Binder design against an Asp23/Gls24 family envelope stress response protein

The target is an Asp23/Gls24 family envelope stress response protein from Eubacteriales, possibly just one domain of it.

Target sequence: MDVRNSIDGSLQISNEVVAKIAKLAALEIDGVADVSSGSMQSVRGLLSKASLQKPVTVDLSDGVAVVQVHVIAKYGSKIMPVCAKVQENVKQTIQNMTGITVSRVDVIVAGLEEPAADQHK

Starting minibinder sequence: MKEEDKELISEFIKEMLEDLDESDNSVIIQLKSKDAKEIYEELKEEFKDYPFLGFNYFPEEETLYVIVAKNKEKKKEVFKGLFPWKEED

Computed backbone of the complex, before any changes:
């Protein structure tokens, strides 16, 4: 269990592994509907598949990561508090699981979950 | 409903202005909409005196990005990290 990561060293932890950790950590936060680069408004009618962006990007250099996460927020959520919780949980989870220092987590609100049919709006 | 999108982004910006902190993190709002250009022009004028806000419109994708960072320097860092090929609007 520990041998694979210890023998290969921390420099072999890939951006893909860090990105998967970030996605799971963001999904843990109440107010996050999805980790996706697509807008929920685009899902109503047309979604451009030709310009797919990765929902999580990681720039890992010298043991320090900058992470960018695209989220779909739940309608009615206070966006600032949700983003702050995502930022903290992503940072702490990556650092705890990998030992990689996270210097910055940027949250991109890529869309809002559409309101339920019987909401006021 | 197009006005609802502008109002949501404007209310988010105002919330951030009231609660702006010193963290190096940033929040970016992405709006993909047929009305993105009109919303971009209105918001850019409404918030023109806030150098830590970045308004960047991508016409081929009908997408507006709004960057909220703690200061102008961080906003520029975030923009270059997201769109290294583009000049800031």
């Amino acid at each position: 269990m520990d041998v694979r990561n210890s023998i290969d060293g921390s420099l072999q932890i890939s951006n893909e592994v860090v990105a998967k950790i970030a996605k799971l950590a963001a999904l843990e936060i109440d107010g996050v509907a999805d980790v996706s680069s697509g807008s929920m408004q685009s899902v109503r009618g047309l979604l451009s598949k030709a310009s797919l962006q990765k929902p999580v990007t990681v720039d890992l250099s010298d043991g320090v990561a900058v992470v960018q996460v695209h989220v779909i927020a739940k309608y009615g959520s206070k966006i600032m508090p949700v983003c702050a919780k995502v930022q903290e949980n992503v940072k702490q989870t990556i650092q705890n699981m990998t030992g990689i220092t996270v210097s910055r987590v940027d949250v991109i609100v890529a869309g809002l979950e559409e309101p339920a049919a019987d909401q006021h709006k | 409903m197009k006005e609802e999108d502008k109002e949501l982004i404007s209310e988010f910006i105002k919330e951030m202005l009231e609660d702006l902190d010193e963290s190096d993190n940033s929040v970016i709002i992405q709006l993909k909409s047929k009305d993105a250009k009109e919303i971009y022009e209105e918001l850019k004028e409404e918030f023109k005196d806030y150098p830590f806000l970045g308004f960047n419109y991508f016409p081929e994708e009908e997408t507006l990005y709004v960057i909220v960072a703690k200061n102008k320097e961080k906003k520029k860092e975030v923009f270059k990290g997201l769109f290294p090929w583009k000049e800031e609007d």

All structures and binding effects here are computed estimates that only experiments could confirm.

The first design, p.Asn25Lys + p.Tyr65Leu, comes out far behind the start in the prediction. Binder Asn25, in the loop before the first strand, rests against target Gln87 and hydrogen bonds to the backbone of target Val105, while binder Tyr65, on the third strand, only grazes target Gln53. After the swaps, the binder cannot be placed with confidence. A lysine may be unwelcome near target Arg104, but either swap could be responsible.

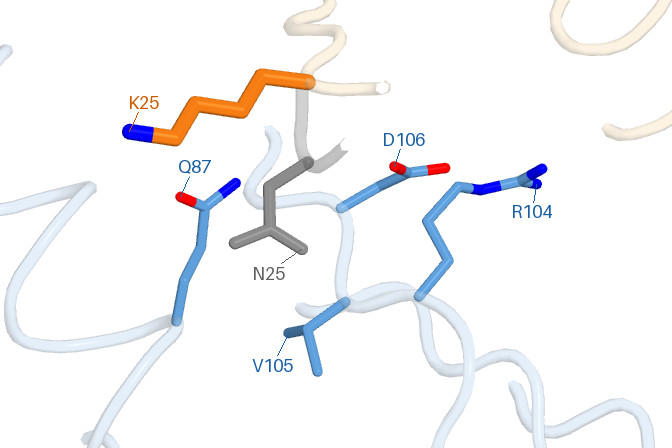
The p.Asn25Lys swap near target Gln87, Arg104, Val105 and Asp106, with the old side chain gray, the new one orange and target residues blue. In every panel, a dashed line is a polar contact in that particular model; some don't hold up in repeat predictions, and the text doesn't count them.

With p.Ser26Asn + p.Gln30Leu, predicted affinity is much lower. The binder's loop residue Ser26 hydrogen bonds to target Gln87, Asp106 and Val107. Binder Gln30, on the first strand, pairs backbone to backbone with target Val109 and leans on Ala110. Both swaps thus touch the stretch where the two proteins join strands, and no reliable arrangement remains to show which does the damage. The start stays the working design.

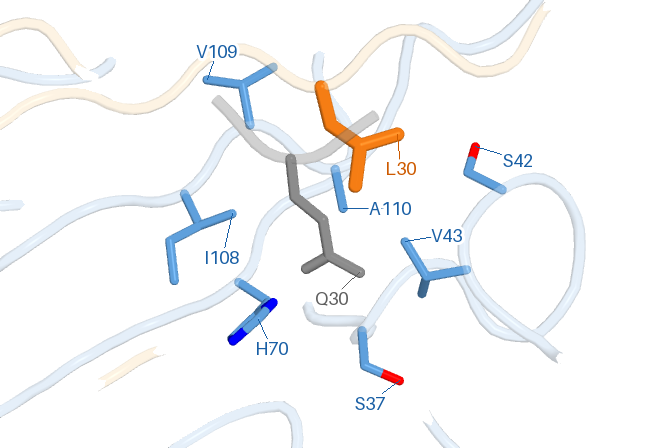
The p.Gln30Leu swap beside target His70, Ile108, Val109 and Ala110.

Next, p.Ser26Pro is predicted to stabilize the complex. Proline keeps the backbone hydrogen bond to target Gln87 but gives up serine's bonds to Asp106 and Val107, while binder Asp24 settles against target Met80. Lost hydrogen bonds hardly explain a gain, so my inference is that the rigid ring holds the loop in a useful shape. Pro26 enters the working design.

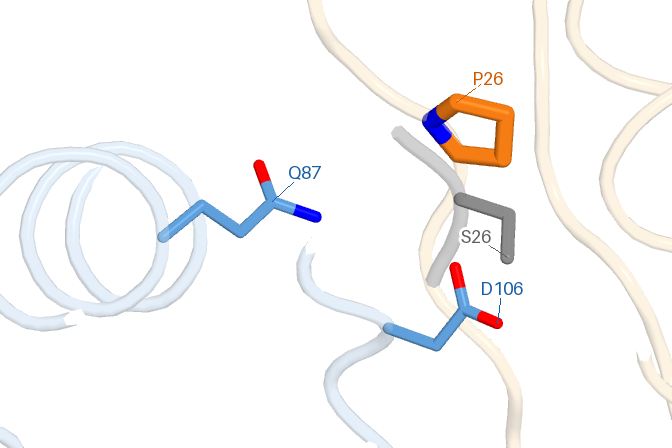
The p.Ser26Pro swap with target Gln87 and Asp106.

Computed binding goes down with p.Pro26Lys + p.Leu82Lys. Binder Lys26 forms a salt bridge with target Asp106 in place of the backbone bond to Gln87. In the binder's third helix, Leu82 had brushed target Gln68 and Ile108, and lysine there finds no lasting partner. The binder shifts, bringing its Phe83 onto target Gln68 and its Asp24 off target Met80. The salt bridge apparently cannot make up for the rest, and both swaps are dropped.

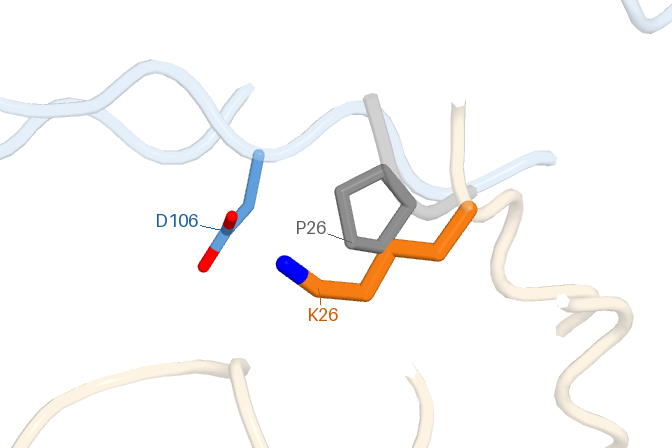
The p.Pro26Lys swap with target Asp106.

For p.Gln30Met alone, the modelled interaction gets much weaker. Binder Gln30 was pairing with the backbone of target Val109, and with methionine no trustworthy complex emerges. Methionine could make the same backbone bond, so the contacts leave this unexplained. Perhaps glutamine's polar amide suits this edge of the interface.

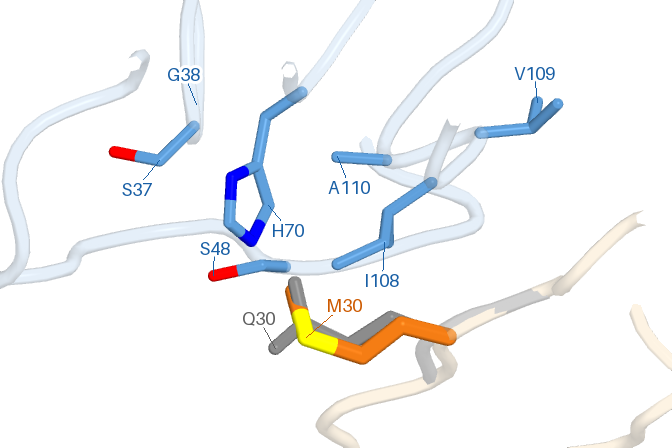
The p.Gln30Met swap near target Ser37, His70, Ile108, Val109 and Ala110.

The pair p.Glu22Ala + p.Asn25Asp comes out far ahead in the prediction. Glu22, in the binder's first helix, had no steady partner, whereas the small, nonpolar alanine sits against target Met80. Binder Asp25 stays on target Gln87, forms a salt bridge with Lys91, lies against Arg104 and hydrogen bonds to the Val105 backbone. As the binder repositions, its Asp24 leaves target Met80, its Ser23 bonds to target Gln87, and its Pro26 meets target Arg104 and Asp106. An acid plausibly suits this basic patch, though the swaps share the credit. Both are carried forward.

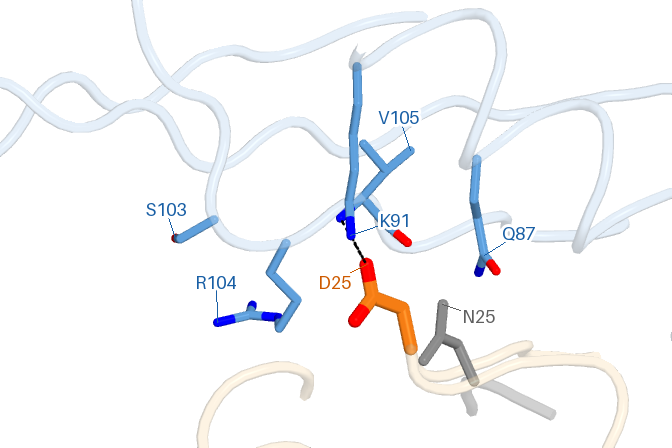
The p.Asn25Asp swap among target Gln87, Lys91, Arg104 and Val105.

Predicted affinity is far lower for p.Asp25Ser + p.Gln30Ala. Serine lacks the charge that paired binder Asp25 with target Lys91, and alanine removes most of the side chain that binder Gln30 laid against target Ile108 and Ala110. The binder has no dependable placement, and either loss could be the cause.

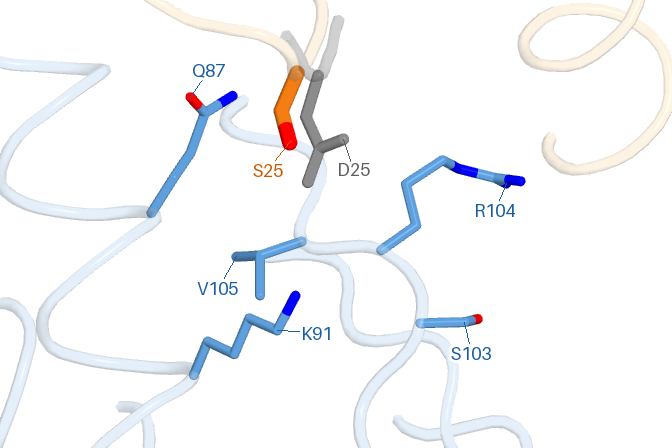
The p.Asp25Ser swap near target Gln87, Lys91, Arg104 and Val105.

With p.Asp19Ser + p.Glu77Gln, computed binding is essentially unchanged. In the binder's first helix, Asp19 touched target Met80 and Pro81, and serine keeps only Met80. In its third helix, the salt bridge from Glu77 to target Arg104 becomes a hydrogen bond from glutamine. Binder Glu15 also picks up target Lys78. Neither of the removed charges looks essential, but the working design stays as it is.

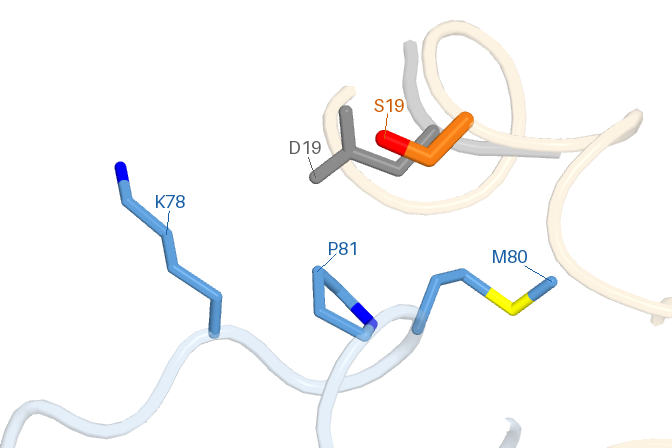
The p.Asp19Ser swap beside target Lys78, Met80 and Pro81.

The swap p.Ser23Val comes out about level in the prediction. Binder Ser23, in the loop, touches target Ala84 and hydrogen bonds to Gln87. Valine keeps Ala84 and trades the hydrogen bond for nonpolar contact with Met80. The exchange seems roughly even, and serine stays.

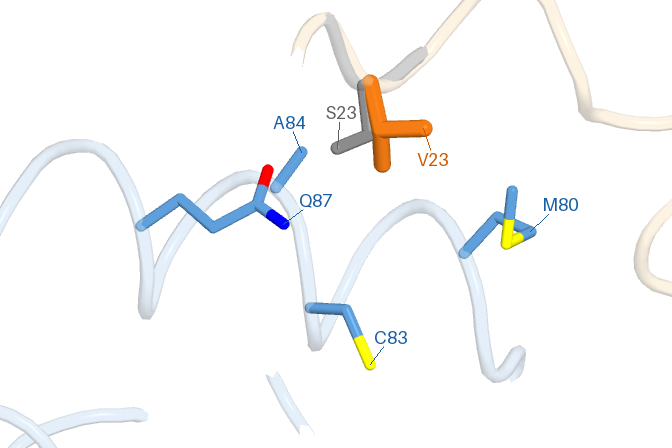
The p.Ser23Val swap with target Met80, Cys83, Ala84 and Gln87.

Then p.Asp25Arg is predicted to destabilize the complex. Arginine still lies against target Gln87 and Arg104 and finds a salt bridge with Asp106, but it loses the links to Lys91 and Val105 and brings positive charge close to Arg104. The binder moves, and its Pro26 comes away from the target strand. New contacts elsewhere, from binder Leu8 to target Arg44 and binder Glu62 to target Lys49, do not appear to compensate.

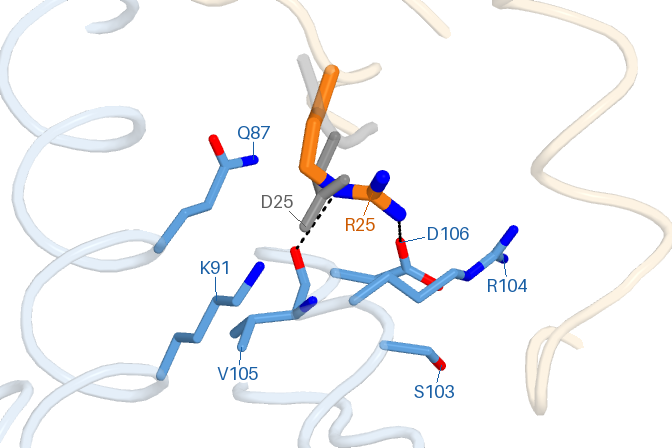
The p.Asp25Arg swap among target Gln87, Lys91, Arg104, Val105 and Asp106.

With p.Asp25Val, the modelled interaction gets far weaker. Of aspartate's contacts, valine retains only the packing against target Gln87. The binder shifts, its Asp19 leaves target Pro81, its Ser23 loses the bond to target Gln87, and its Pro26 leaves target Arg104. Since valine fares worse than arginine, charge repulsion cannot be the whole story. This position seems to need polar bonding, which aspartate supplies best among the residues tried.

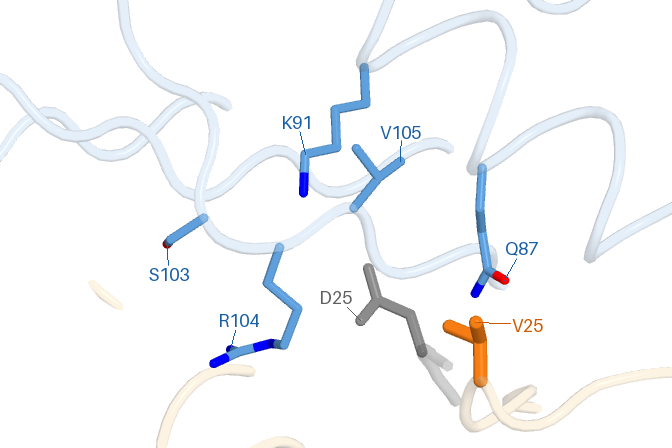
The p.Asp25Val swap near target Gln87, Lys91, Arg104 and Val105.

Computed binding goes up with p.Leu8Phe + p.Leu20Val, both in the binder's first helix. Neither leucine nor phenylalanine at position 8 holds a steady target contact, and position 20 just skims target Met80 before and after. The only addition is that binder Lys74 approaches the similarly charged target Lys91, which does not explain a gain. The helix may simply sit better within the binder. Both swaps join the working design.

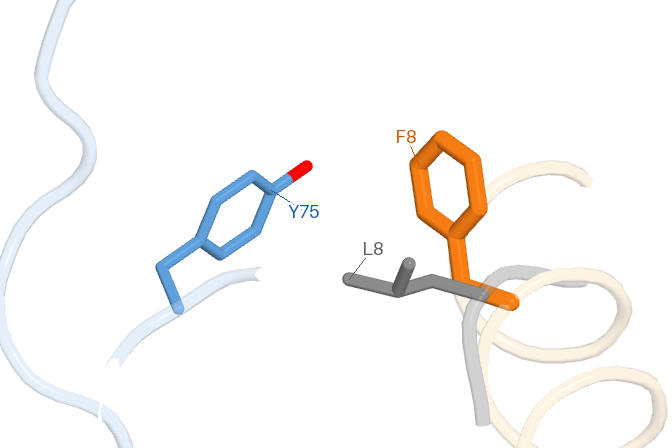
The p.Leu8Phe swap with target Tyr75.

The combination p.Ser23Val + p.Gln30Glu falls far behind in the prediction. Binder Val23 covers target Met80, Cys83 and Ala84 but cannot hydrogen bond to Gln87. Binder Glu30 keeps the backbone pairing with target Val109 and leans on Ile108 instead of Ala110. Binder Lys32 reaches target Ser48 and Ser51, but the loop loosens: Asp25 stops packing against target Gln87, and Pro26 loses target Arg104 and Val107. Valine alone was neutral in an earlier working design, so suspicion falls on glutamate or on the combination.

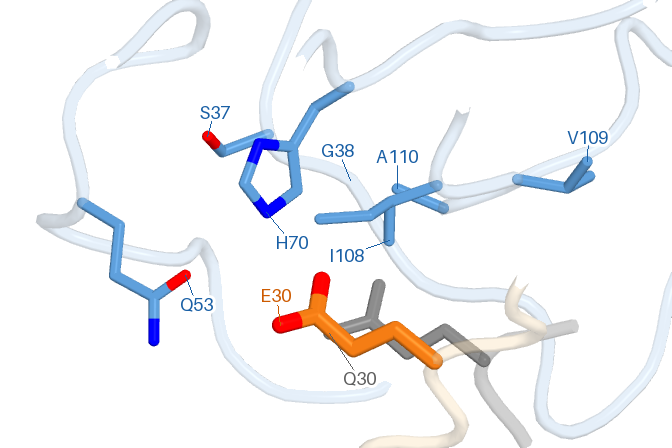
The p.Gln30Glu swap near target Gln53, His70, Ile108, Val109 and Ala110.

Predicted affinity is lower with p.Val78Gly + p.Gly81Ser, both in the binder's third helix. Val78 lightly touched target Gln68, Arg104 and Asp106, and glycine loses that. Ser81 adds hydrogen bonds to target Gln68 and Asp106, where glycine had barely reached Gln68. Yet binder Ile28, Ile29 and Val68 lose their packing on target Asp106, Val109 and Met80, respectively. The new bonds may come at the cost of a snug central fit.

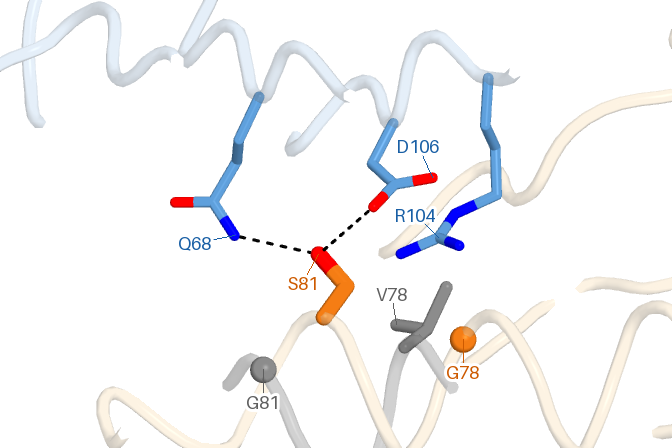
The p.Gly81Ser and p.Val78Gly swaps with target Gln68, Arg104 and Asp106.

On its own, p.Val78Gly also makes the modelled interaction weaker. Valine's light contacts vanish again, binder Asp25 stops packing on target Gln87, and binder Ile28 leaves target Asp106. This swap could therefore account for the previous result without Ser81. Glycine tends to loosen helices and leaves a gap, so Val78 probably supports the neighbouring interface residues.

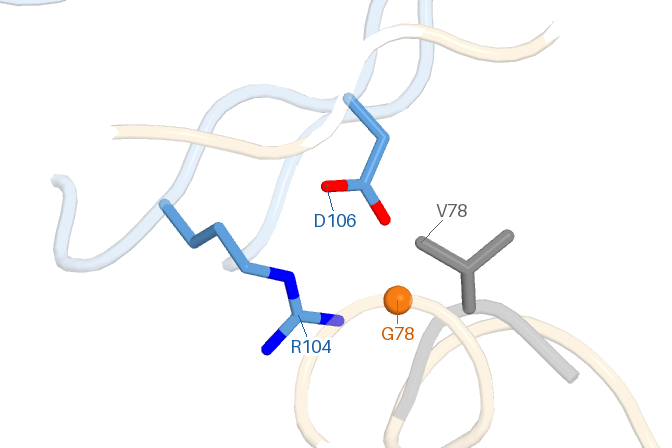
The p.Val78Gly swap with target Arg104 and Asp106.

The swap p.Lys74Gln is predicted to destabilize the complex greatly. Lys74, in the binder's third helix, lies against target Arg104 and close to Lys91. Glutamine removes the apparent repulsion but makes no lasting target contact. Although binder Leu82 gains target Ile108, binder Ile29 and Val68 lose target Val109 and Met80. Lysine's long side chain may be a useful brace, so like charges close together are not automatically worth removing.

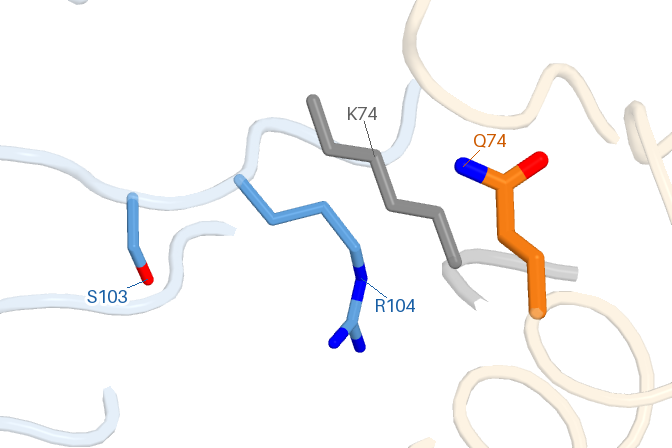
The p.Lys74Gln swap near target Ser103 and Arg104.

With p.Gln30Glu + p.Gly81Ser, computed binding goes down. Binder Glu30 keeps glutamine's contacts with target Val109 and Ala110 and adds Ile108, while binder Ser81 now hydrogen bonds to target Arg104. Binder Leu82 also meets target Ile108, but the packing of binder Ile29 on target Val109 and binder Val68 on target Met80 disappears again. Neither swap is tested alone, so the blame cannot be divided, and neither is kept.

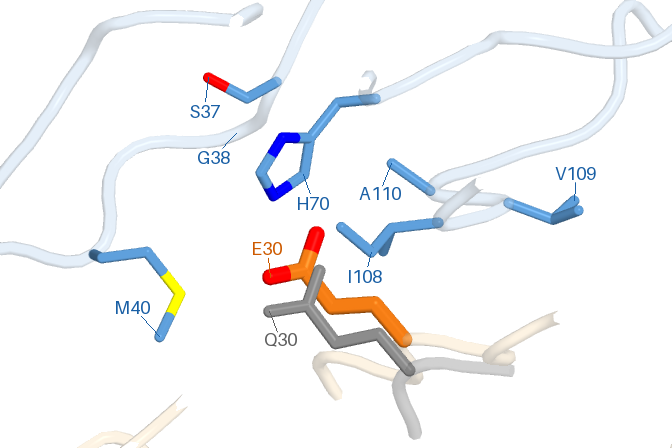
The p.Gln30Glu swap beside target Ser37, His70, Ile108, Val109 and Ala110.

The best design overall carries p.Leu8Phe + p.Leu20Val + p.Glu22Ala + p.Asn25Asp + p.Ser26Pro. It comes out far ahead of the start in the prediction, with a confidently modelled interface.

Final sequence: MKEEDKEFISEFIKEMLEDVDASDDPVIIQLKSKDAKEIYEELKEEFKDYPFLGFNYFPEEETLYVIVAKNKEKKKEVFKGLFPWKEED

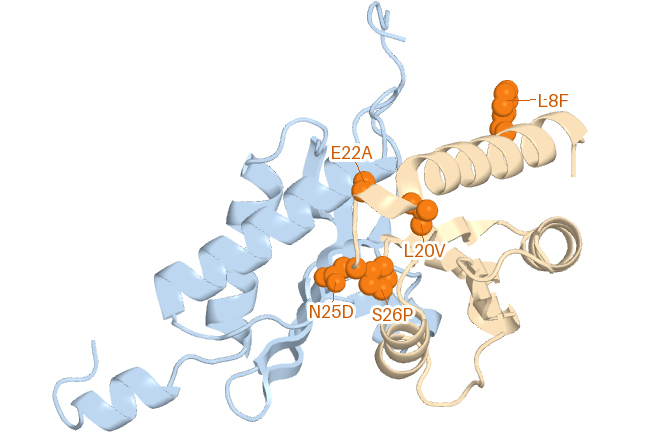
The whole final complex, with the target pale blue, the binder pale orange and the side chains that differ from the start as orange spheres.

For this target, the predictions favor a binder that pairs a strand with target Val107 and Val109 through the backbones of binder Pro26, Ile28 and Gln30, with Ile28 and Ile29 adding nonpolar packing. They also favor covering the target's hydrophobic patch at Ile79, Met80 and Cys83, here with binder Phe12, Met16, Ala22, Val27 and Val68. In the binder's loop, the preference is for a short acid at 25, facing target Gln87, Lys91 and Arg104, followed by a rigid proline. Binder positions 19, 23 and 77 seem more forgiving.

The predictions argue against basic or nonpolar residues at binder position 25, glycine at 78 and glutamine in place of Lys74. Binder Gln30 is best left alone, since every design that replaces it falls behind, although only methionine is tested singly. An extra salt bridge or hydrogen bond does not appear to pay when the central packing is lost along the way.